The target is a carrier domain-containing protein from Actinomycetes, and the sequence used here may be just one domain of it.

Target sequence: MMAIERLCELPPAERRAGLEDLVVAEFKTTLMMADDEDLPFDMSYFELGFTSLGITEVKERLETQLGRSVSTNVLFNSPTMERLIAYLADEVLADIFGSMPVDERDTSP

Starting binder sequence: SLFKKLSPEGQKIAEEMILGFKILDETPDEELEFFLVKDFVERIVKLYKENGDFGSYEILKEVLKEETGKDLDKIIKEYEEKLKNQ

Backbone model:
């Protein structure tokens, strides 16, 4: 099951945390970090020791997991986990996090 | 082999350049190319130029040419010209 489908199975209030967990896991995989190691959200991942090739690999894995394109420019010019997660939630996955579900939007008053 | 003459740090840069250029050859992306080359050039300058280790630089250049056909002197020169035009 693709990660986007798993996010949709979560209650709406839990989807942002699920996205954060997904992104953190992909970055930790690239650095071979343990699950319990801390990965700061507001520090540039280049300051944490990521190379540009490493970030390219994160991009490719996120695209596979989400089935959506992820901007090269955002990854390299706004290089924090916090900015990437916001970009994914607000732009790439707006349909999951936004107010415009496809067929079920008109089910309430 | 020439690769084994590089320090562990030099071997890592070489491996990443070889893989990075393979990715770019398969899926061209000008933004990605700029960011990868920037990373490689900055690390080479820090590792070799700041230390005056031009012998290891020549080894790295030969390794890259053997594995990818690319000329490291040309890559660095073109990157530096892009910085001047910004």
């Amino acid at each position: 099951m693709m990660a986007i489908e798993r996010l949709c199975e979560l209650p709406p209030a839990e989807r942002r945390a699920g996205l954060e967990d997904l992104v953190v896991a992909e970055f930790k995989t690239t650095l071979m970090m343990a699950d319990d190691e801390d990965l700061p959200f507001d520090m540039s991942y280049f300051e944490l020791g990521f190379t540009s090739l490493g970030i390219t690999e994160v991009k490719e894995r996120l695209e596979t997991q989400l089935g959506r394109s992820v901007s090269t420019n955002v990854l390299f010019n706004s290089p924090t986990m916090e900015r990437l997660i916001a970009y994914l939630a607000d732009e790439v996955l707006a349909d999951i996090f936004g107010s415009m579900p496809v067929d079920e939007r008109d089910t309430s008053p | 082999s020439l690769f084994k003459k590089l320090s562990p740090e030099g071997q890592k840069i070489a491996e990443e350049m070889i893989l990075g250029f393979k990715i770019l050859d398969e899926t061209p992306d000008e933004e990605l190319e700029f960011f990868l080359v920037k990373d490689f050039v900055e690390r080479i300058v820090k590792l070799y130029k700041e230390n005056g280790d031009f012998g290891s630089y020549e080894i790295l250049k030969e390794v890259l040419k053997e594995e990818t056909g690319k000329d490291l002197d040309k890559i660095i020169k073109e990157y530096e010209e892009k910085l001047k035009n910004q």

The site lay on the target's helices, in one stretch from Ser52 to Glu63 and another from Thr72 to Asn77. The 86-residue minibinder faced it with its first two helices and the loop between them. All structures here were modeled, so every effect on binding is a prediction rather than a measurement. Each step made two swaps in the best design so far, beginning with the starting binder.

## Step 1: Leu32 and Asp39

Leu32 to Phe and Asp39 to Phe both changed helix 2. Leu32 had packed against target Thr56, Thr72 and Phe76, while Asp39 had hydrogen-bonded to the backbone of target Ser52. Predicted binding was far weaker, with no reliable pose. Crowding at position 32 or loss of the hydrogen bond could have been responsible.

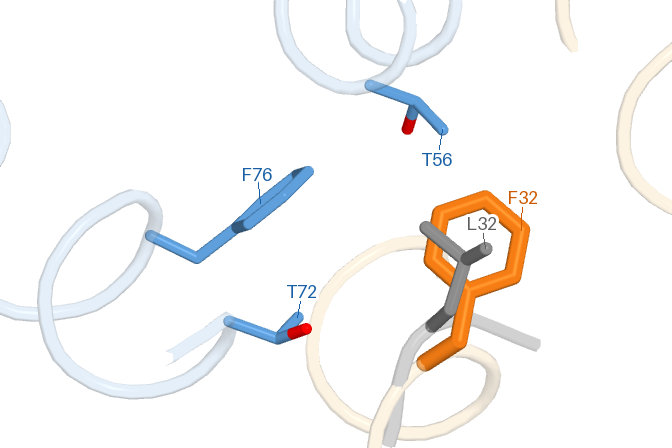
Leu32 to Phe beside target Thr56, Thr72 and Phe76, with the old side chain gray, the new one orange and target residues blue. The close-ups each come from a single predicted structure, whose polar contacts are dashed; the description keeps to bonds found in a majority of the models.

## Step 2: Leu19 and Asp29

Leu19 to Phe enlarged a helix 1 contact with target Leu53, and Asp29 to Asn neutralized the loop residue hydrogen-bonded to target Thr72. Predicted affinity decreased sharply, and the binder could not be placed with confidence. The ring may have fitted poorly, or the loop may have needed its charge.

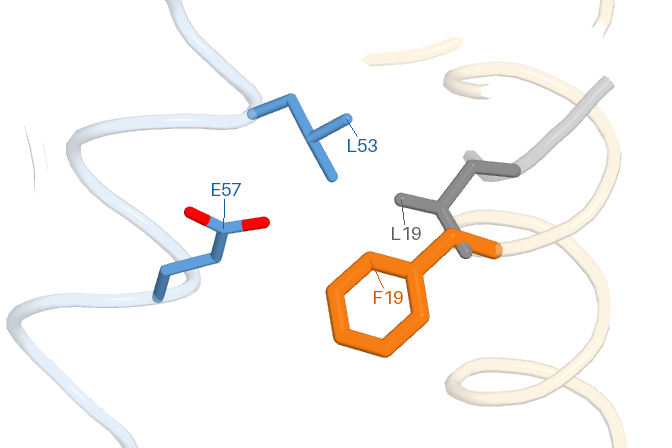
Leu19 to Phe near target Leu53 and Glu57.

## Step 3: Gly20 and Leu32

Gly20 to Ile added bulk where helix 1 had grazed target Leu53, and Leu32 to Val shortened the residue against target Thr56, Thr72 and Phe76. The variant scored far below the start and had no dependable pose. Both new side chains branch near the backbone, which may have disturbed helix packing.

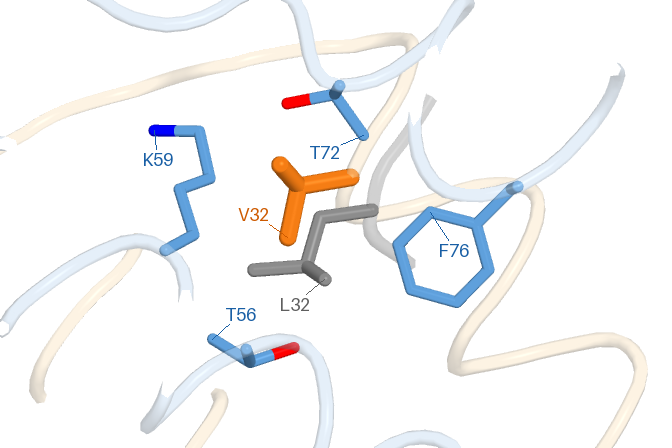
Leu32 to Val among target Thr56, Lys59, Thr72 and Phe76.

## Step 4: Leu19 and Asp39

Leu19 to Asn made a contact with target Leu53 polar, while Asp39 to Tyr replaced the hydrogen-bond partner of target Ser52. The predicted effect was strongly negative, and the binding geometry was uncertain. Asparagine may have covered the target leucine poorly, or tyrosine may have lacked room.

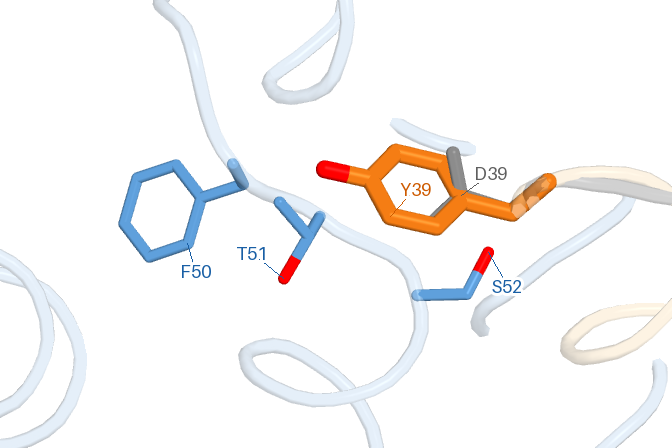
Asp39 to Tyr, overlaid on the earlier pose, near target Phe50, Thr51 and Ser52.

## Step 5: Glu33 and Phe35

In helix 2, Glu33 to Phe changed a residue with no steady target contact, and Phe35 to Tyr added a hydroxyl to the ring against target Thr72, Phe76 and Asn77. Predicted binding was weaker. No trustworthy pose emerged to explain it, though burying a hydroxyl without a partner can be costly.

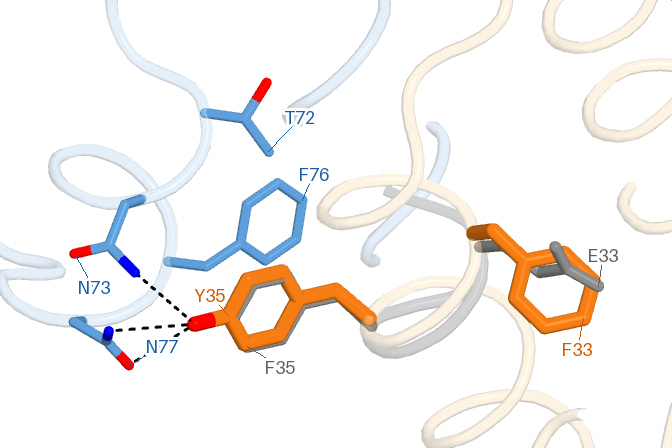
Phe35 to Tyr and Glu33 to Phe, with target Thr72, Asn73, Phe76 and Asn77.

## Step 6: Glu26 and Phe35

Glu26 to Arg reversed a helix 1 charge that had no lasting target partner. Phe35 to Ile removed the ring against target Thr72, Phe76 and Asn77. Predicted affinity increased, and both swaps were carried forward.

Arg26 formed a salt bridge with target Glu60, while Ile35 touched only target Phe76. Elsewhere, Leu19 reached target Glu57 and Leu36 reached target Thr56, although Glu16 left target Thr51 and Asp39 lost its hydrogen bond. Turning a likely charge repulsion into an attraction plausibly helped, and the smaller isoleucine may have let the helices settle differently. Neither swap was tested alone.

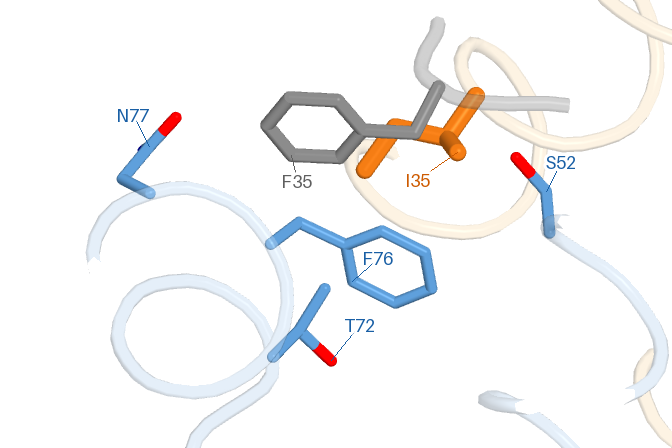
Phe35 to Ile beside target Ser52, Thr72, Phe76 and Asn77.

## Step 7: Glu16 and Leu36

Glu16 to Asp shortened a helix 1 residue touching target Leu53, and Leu36 to Phe enlarged a helix 2 residue against target Ser52, Leu53 and Thr56. The pair scored far below the best design so far, with no convincing placement. The rigid ring may have fitted badly where leucine had sat.

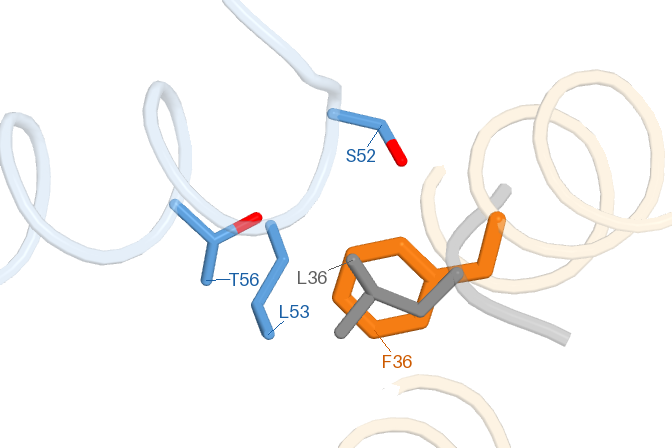
Leu36 to Phe beside target Ser52, Leu53 and Thr56.

## Step 8: Glu16 and Ile35

Glu16 to Asp and Ile35 to Val each removed one carbon, from residues touching target Leu53 and Phe76 respectively. The predicted effect was negative. Both contacts survived, but Leu19 lost target Glu57 and Leu36 lost target Thr56, suggesting that the trimming had loosened neighboring packing.

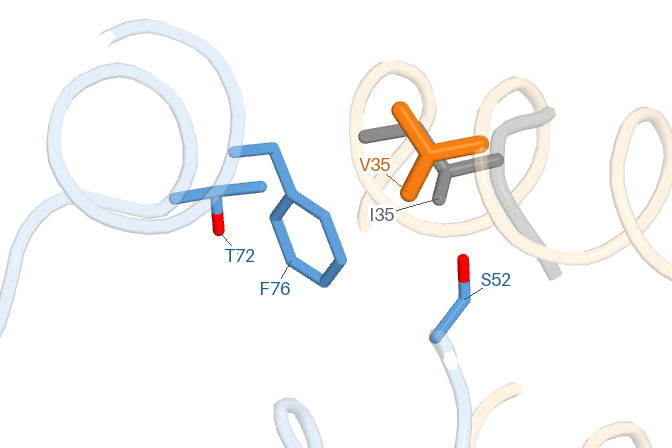
Ile35 to Val near target Ser52, Thr72 and Phe76.

## Step 9: Ile23 and Leu32

Ile23 to Arg put a charge where helix 1 had rested on target Thr56 and Glu60. Leu32 to Asn put an amide where leucine had met target Thr56, Thr72 and Phe76. Predicted affinity decreased greatly, and the pose was unresolved. Losing both hydrophobic neighbors of target Thr56 may have been too costly.

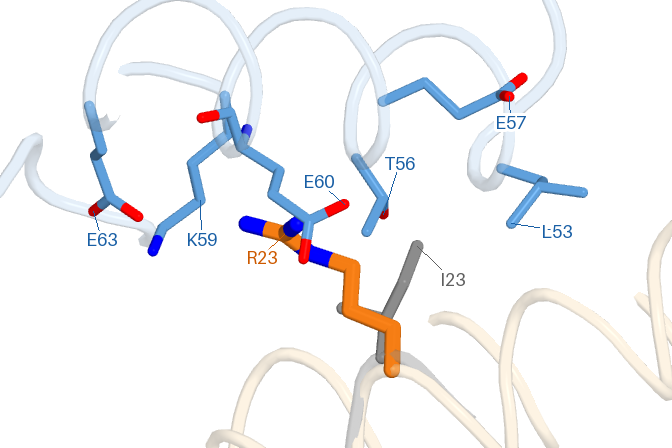
Ile23 to Arg, overlaid on the earlier pose, with target residues including Thr56, Glu57, Lys59 and Glu60.

## Step 10: Phe34 and Ile35

Phe34 to Lys changed a helix 2 residue without a steady target contact, and Ile35 to Phe restored the ring beside target Phe76. This was expected to hurt binding. Phe35 touched target Thr72, Asn73, Phe76 and Asn77, but Leu19 lost target Glu57 and Leu36 lost target Thr56. The ring may have gained local contacts at the expense of the overall fit.

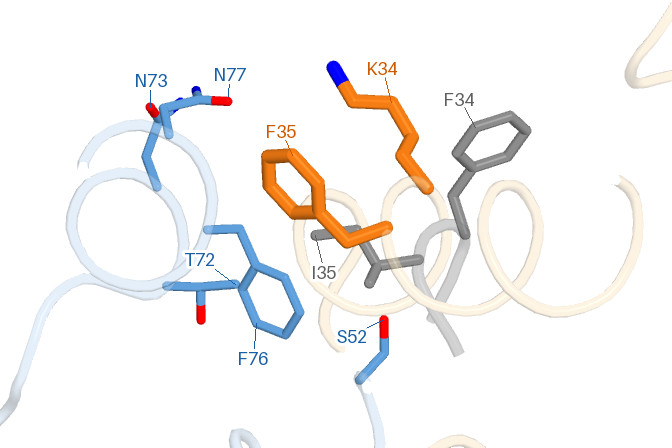
Ile35 to Phe and Phe34 to Lys, with target Ser52, Thr72, Asn73, Phe76 and Asn77.

## Step 11: Arg26 and Glu31

Arg26 to Met replaced the salt-bridge partner of target Glu60, and Glu31 to Leu changed a helix 2 residue against target Thr72 and Asn73. Predicted binding was much weaker, with no credible pose. Hydrophobic side chains probably suited these polar neighbors poorly, and methionine could not form the salt bridge.

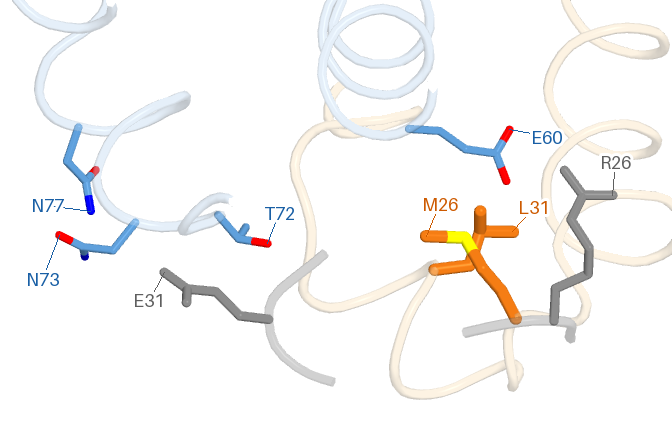
Glu31 to Leu and Arg26 to Met, overlaid on the earlier pose, with target Glu60, Thr72, Asn73 and Asn77.

## Step 12: Ile35 and Leu36

Ile35 to Pro altered the contact with target Phe76, and Leu36 to Val shortened the residue against target Ser52, Leu53 and Thr56. The predicted effect was strongly negative, and the binder's position was uncertain. Proline lacks a backbone hydrogen-bond donor and may have distorted helix 2.

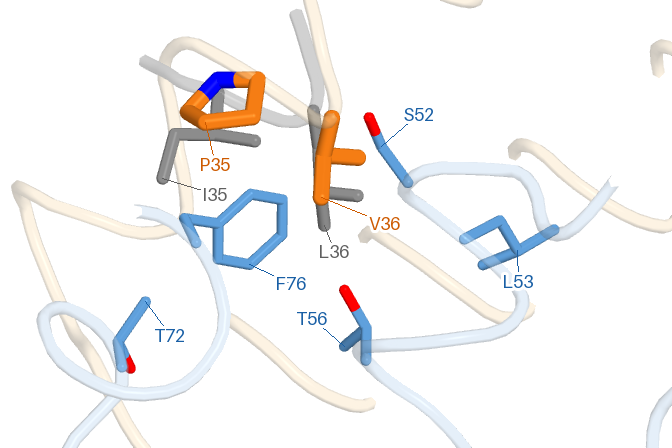
Leu36 to Val and Ile35 to Pro, with target Ser52, Leu53, Thr56, Thr72 and Phe76.

## Step 13: Glu16 and Ile35

Glu16 to Asp, beside target Leu53, was paired with Ile35 to Asn, beside target Phe76. Predicted affinity decreased steeply, leaving no reliable pose. Only position 35 differed from the milder loss in step 8, which suggested that the target's ring preferred a hydrophobic partner.

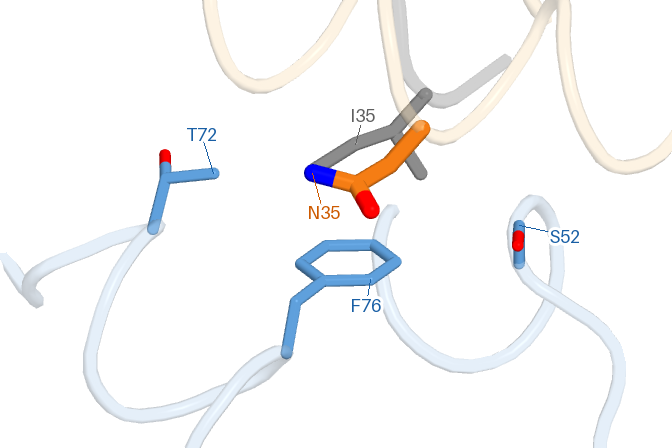
Ile35 to Asn near target Ser52, Thr72 and Phe76.

## Step 14: Glu16 and Leu19

Glu16 to Asp came with Leu19 to Lys. Both old residues had touched target Leu53, and Leu19 had also met target Glu57. Predicted binding was stronger, making this the best design so far.

Asp16 and Lys19 both rested on target Leu53, and no new contact explained the gain. Lysine may have offered its carbon chain for packing while bringing positive charge near target Glu57, though no salt bridge appeared in this model.

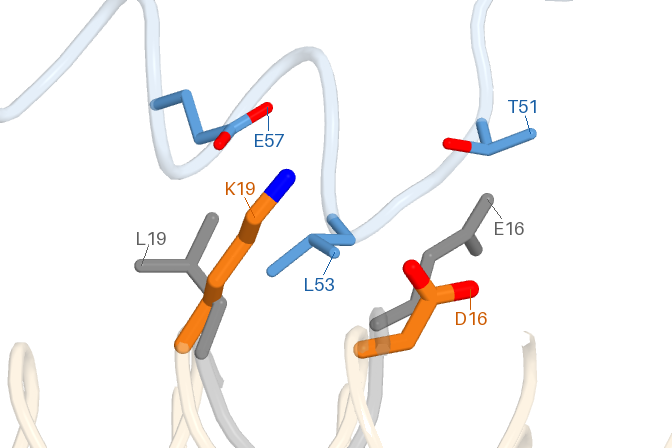
Leu19 to Lys and Glu16 to Asp, with target Thr51, Leu53 and Glu57.

## Step 15: Leu32 and Leu36

Leu32 to Val trimmed the contact with target Thr56, Thr72 and Phe76, while Leu36 to Glu put an acid where leucine had met target Ser52 and Thr56. The pair was expected to hurt binding badly and gave no clear pose. Reduced packing and a partly buried charge were plausible causes.

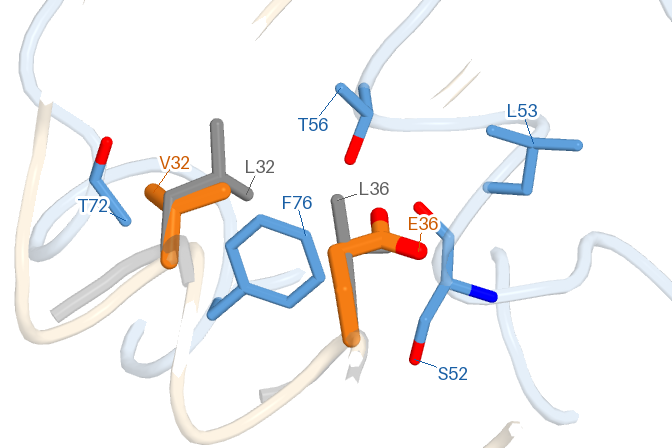
Leu32 to Val and Leu36 to Glu, overlaid on the earlier pose, with target Ser52, Leu53, Thr56, Thr72 and Phe76.

## Step 16: Ile35 and Leu36

Ile35 to Phe enlarged the residue on target Phe76, and Leu36 to Phe enlarged its neighbor on target Ser52 and Thr56. The variant scored far below the best design so far.

The rings kept those contacts, Phe36 added target Leu53, and Asp39 hydrogen-bonded to target Ser52. However, Ile23 and Arg26 both lost target Glu60, and Asp29 lost its hydrogen bond to target Thr72. The added bulk probably levered the loop end of the helix pair away.

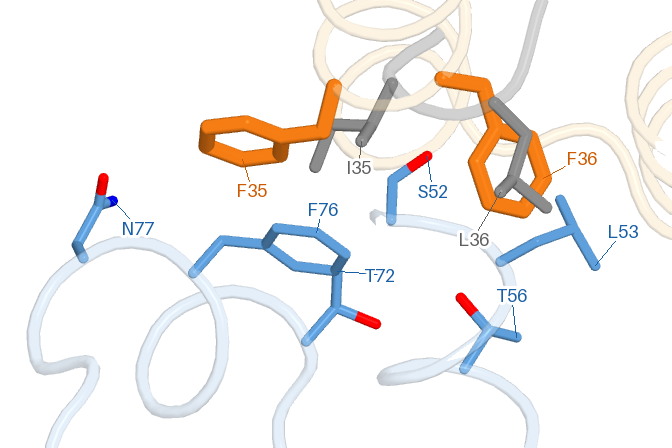
Leu36 to Phe and Ile35 to Phe, with target Ser52, Leu53, Thr56, Thr72, Phe76 and Asn77.

## Step 17: Gly20 and Asp29

Gly20 to Asn added an amide where the binder had brushed target Leu53, and Asp29 to His replaced the hydrogen-bond partner of target Thr72. Predicted binding was far weaker, without a dependable placement. Asparagine may have been cramped, or histidine may have failed to reproduce the loop's bond.

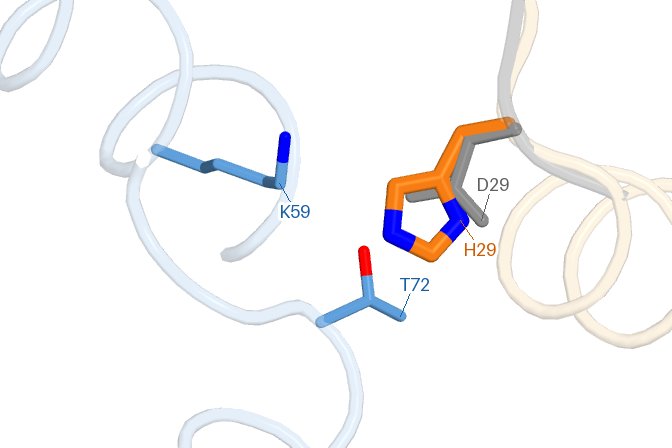
Asp29 to His, overlaid on the earlier pose, near target Lys59 and Thr72.

## Step 18: Ile23 and Leu32

Ile23 to Thr shrank the residue against target Thr56 and Glu60, and Leu32 to Glu charged the position facing target Thr56, Thr72 and Phe76. Predicted affinity decreased sharply, and no pose was convincing. Thinner hydrophobic cover and the cost of burying a carboxylate could both have contributed.

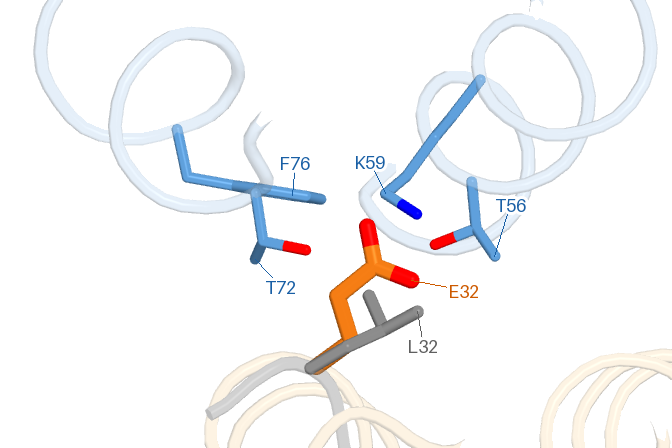
Leu32 to Glu, overlaid on the earlier pose, among target Thr56, Lys59, Thr72 and Phe76.

## Step 19: Gly20 and Leu32

Gly20 to Ala added a methyl group where the binder had skimmed target Leu53. Leu32 to Asn replaced the leucine against target Thr56, Thr72 and Phe76. The predicted effect was positive, and both swaps were kept.

Asn32 gave up target Phe76 but stayed against target Thr56 and Thr72, hydrogen-bonding to the former. Lys19 reached target Glu57, and Asp29 gained a salt bridge with target Lys59. Ala20 still made only glancing contact, so it may have acted by stabilizing helix 1. Asn32 had fared badly alongside Arg23 in step 9, suggesting that its value depended on its neighbors or that the arginine had caused that loss.

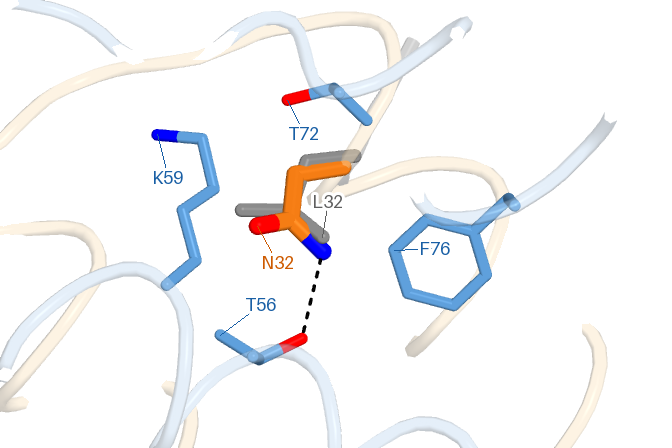
Leu32 to Asn among target Thr56, Lys59, Thr72 and Phe76.

## What this target wants from a binder

The design from step 19 was the best overall. It scored far above the start in predicted binding and had a confidently modeled interface. It carried Glu16 to Asp, Leu19 to Lys, Gly20 to Ala, Glu26 to Arg, Leu32 to Asn and Phe35 to Ile.

Final binder sequence: SLFKKLSPEGQKIAEDMIKAFKILDRTPDEENEFILVKDFVERIVKLYKENGDFGSYEILKEVLKEETGKDLDKIIKEYEEKLKNQ

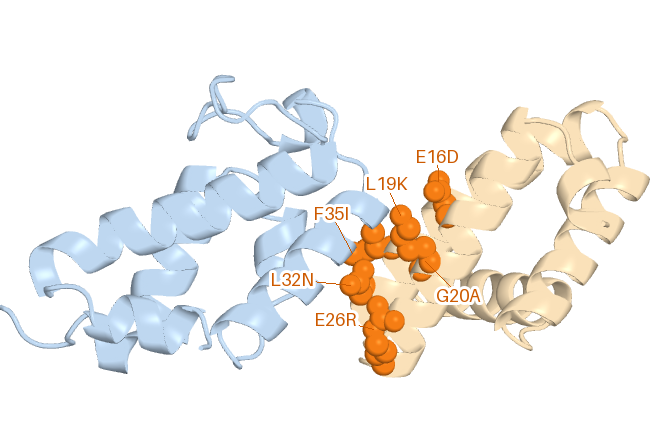
The final complex, with the target pale blue, the binder pale orange and side chains that differ from the start as orange spheres.

The predictions favored medium-sized aliphatic side chains for packing: Ile23 on target Thr56 and Glu60, Ile35 on target Phe76, and Leu36 on target Ser52, Leu53 and Thr56. Around these they favored complementary charges, with Lys19, Arg26 and Asp29 forming salt bridges to target Glu57, Glu60 and Lys59 respectively in the final model. The target's Thr56 and Thr72 found hydrogen-bond partners in binder Asn32 and Asp29. Asp16 lay against target Leu53, Glu31 met target Thr72 and Asn73, and position 20 stayed small.

Because the swaps came in pairs, warnings about single residues remain tentative. The predictions disfavored variants with aromatic rings introduced at binder positions 19, 32, 35, 36 or 39, valine or glutamate at 32 or 36, proline or asparagine at 35, or residues larger than alanine at 20. They also favored leaving Ile23, Arg26 and Asp29 in place, and preferred a fit that engaged both helices and the loop over extra contacts from a larger side chain.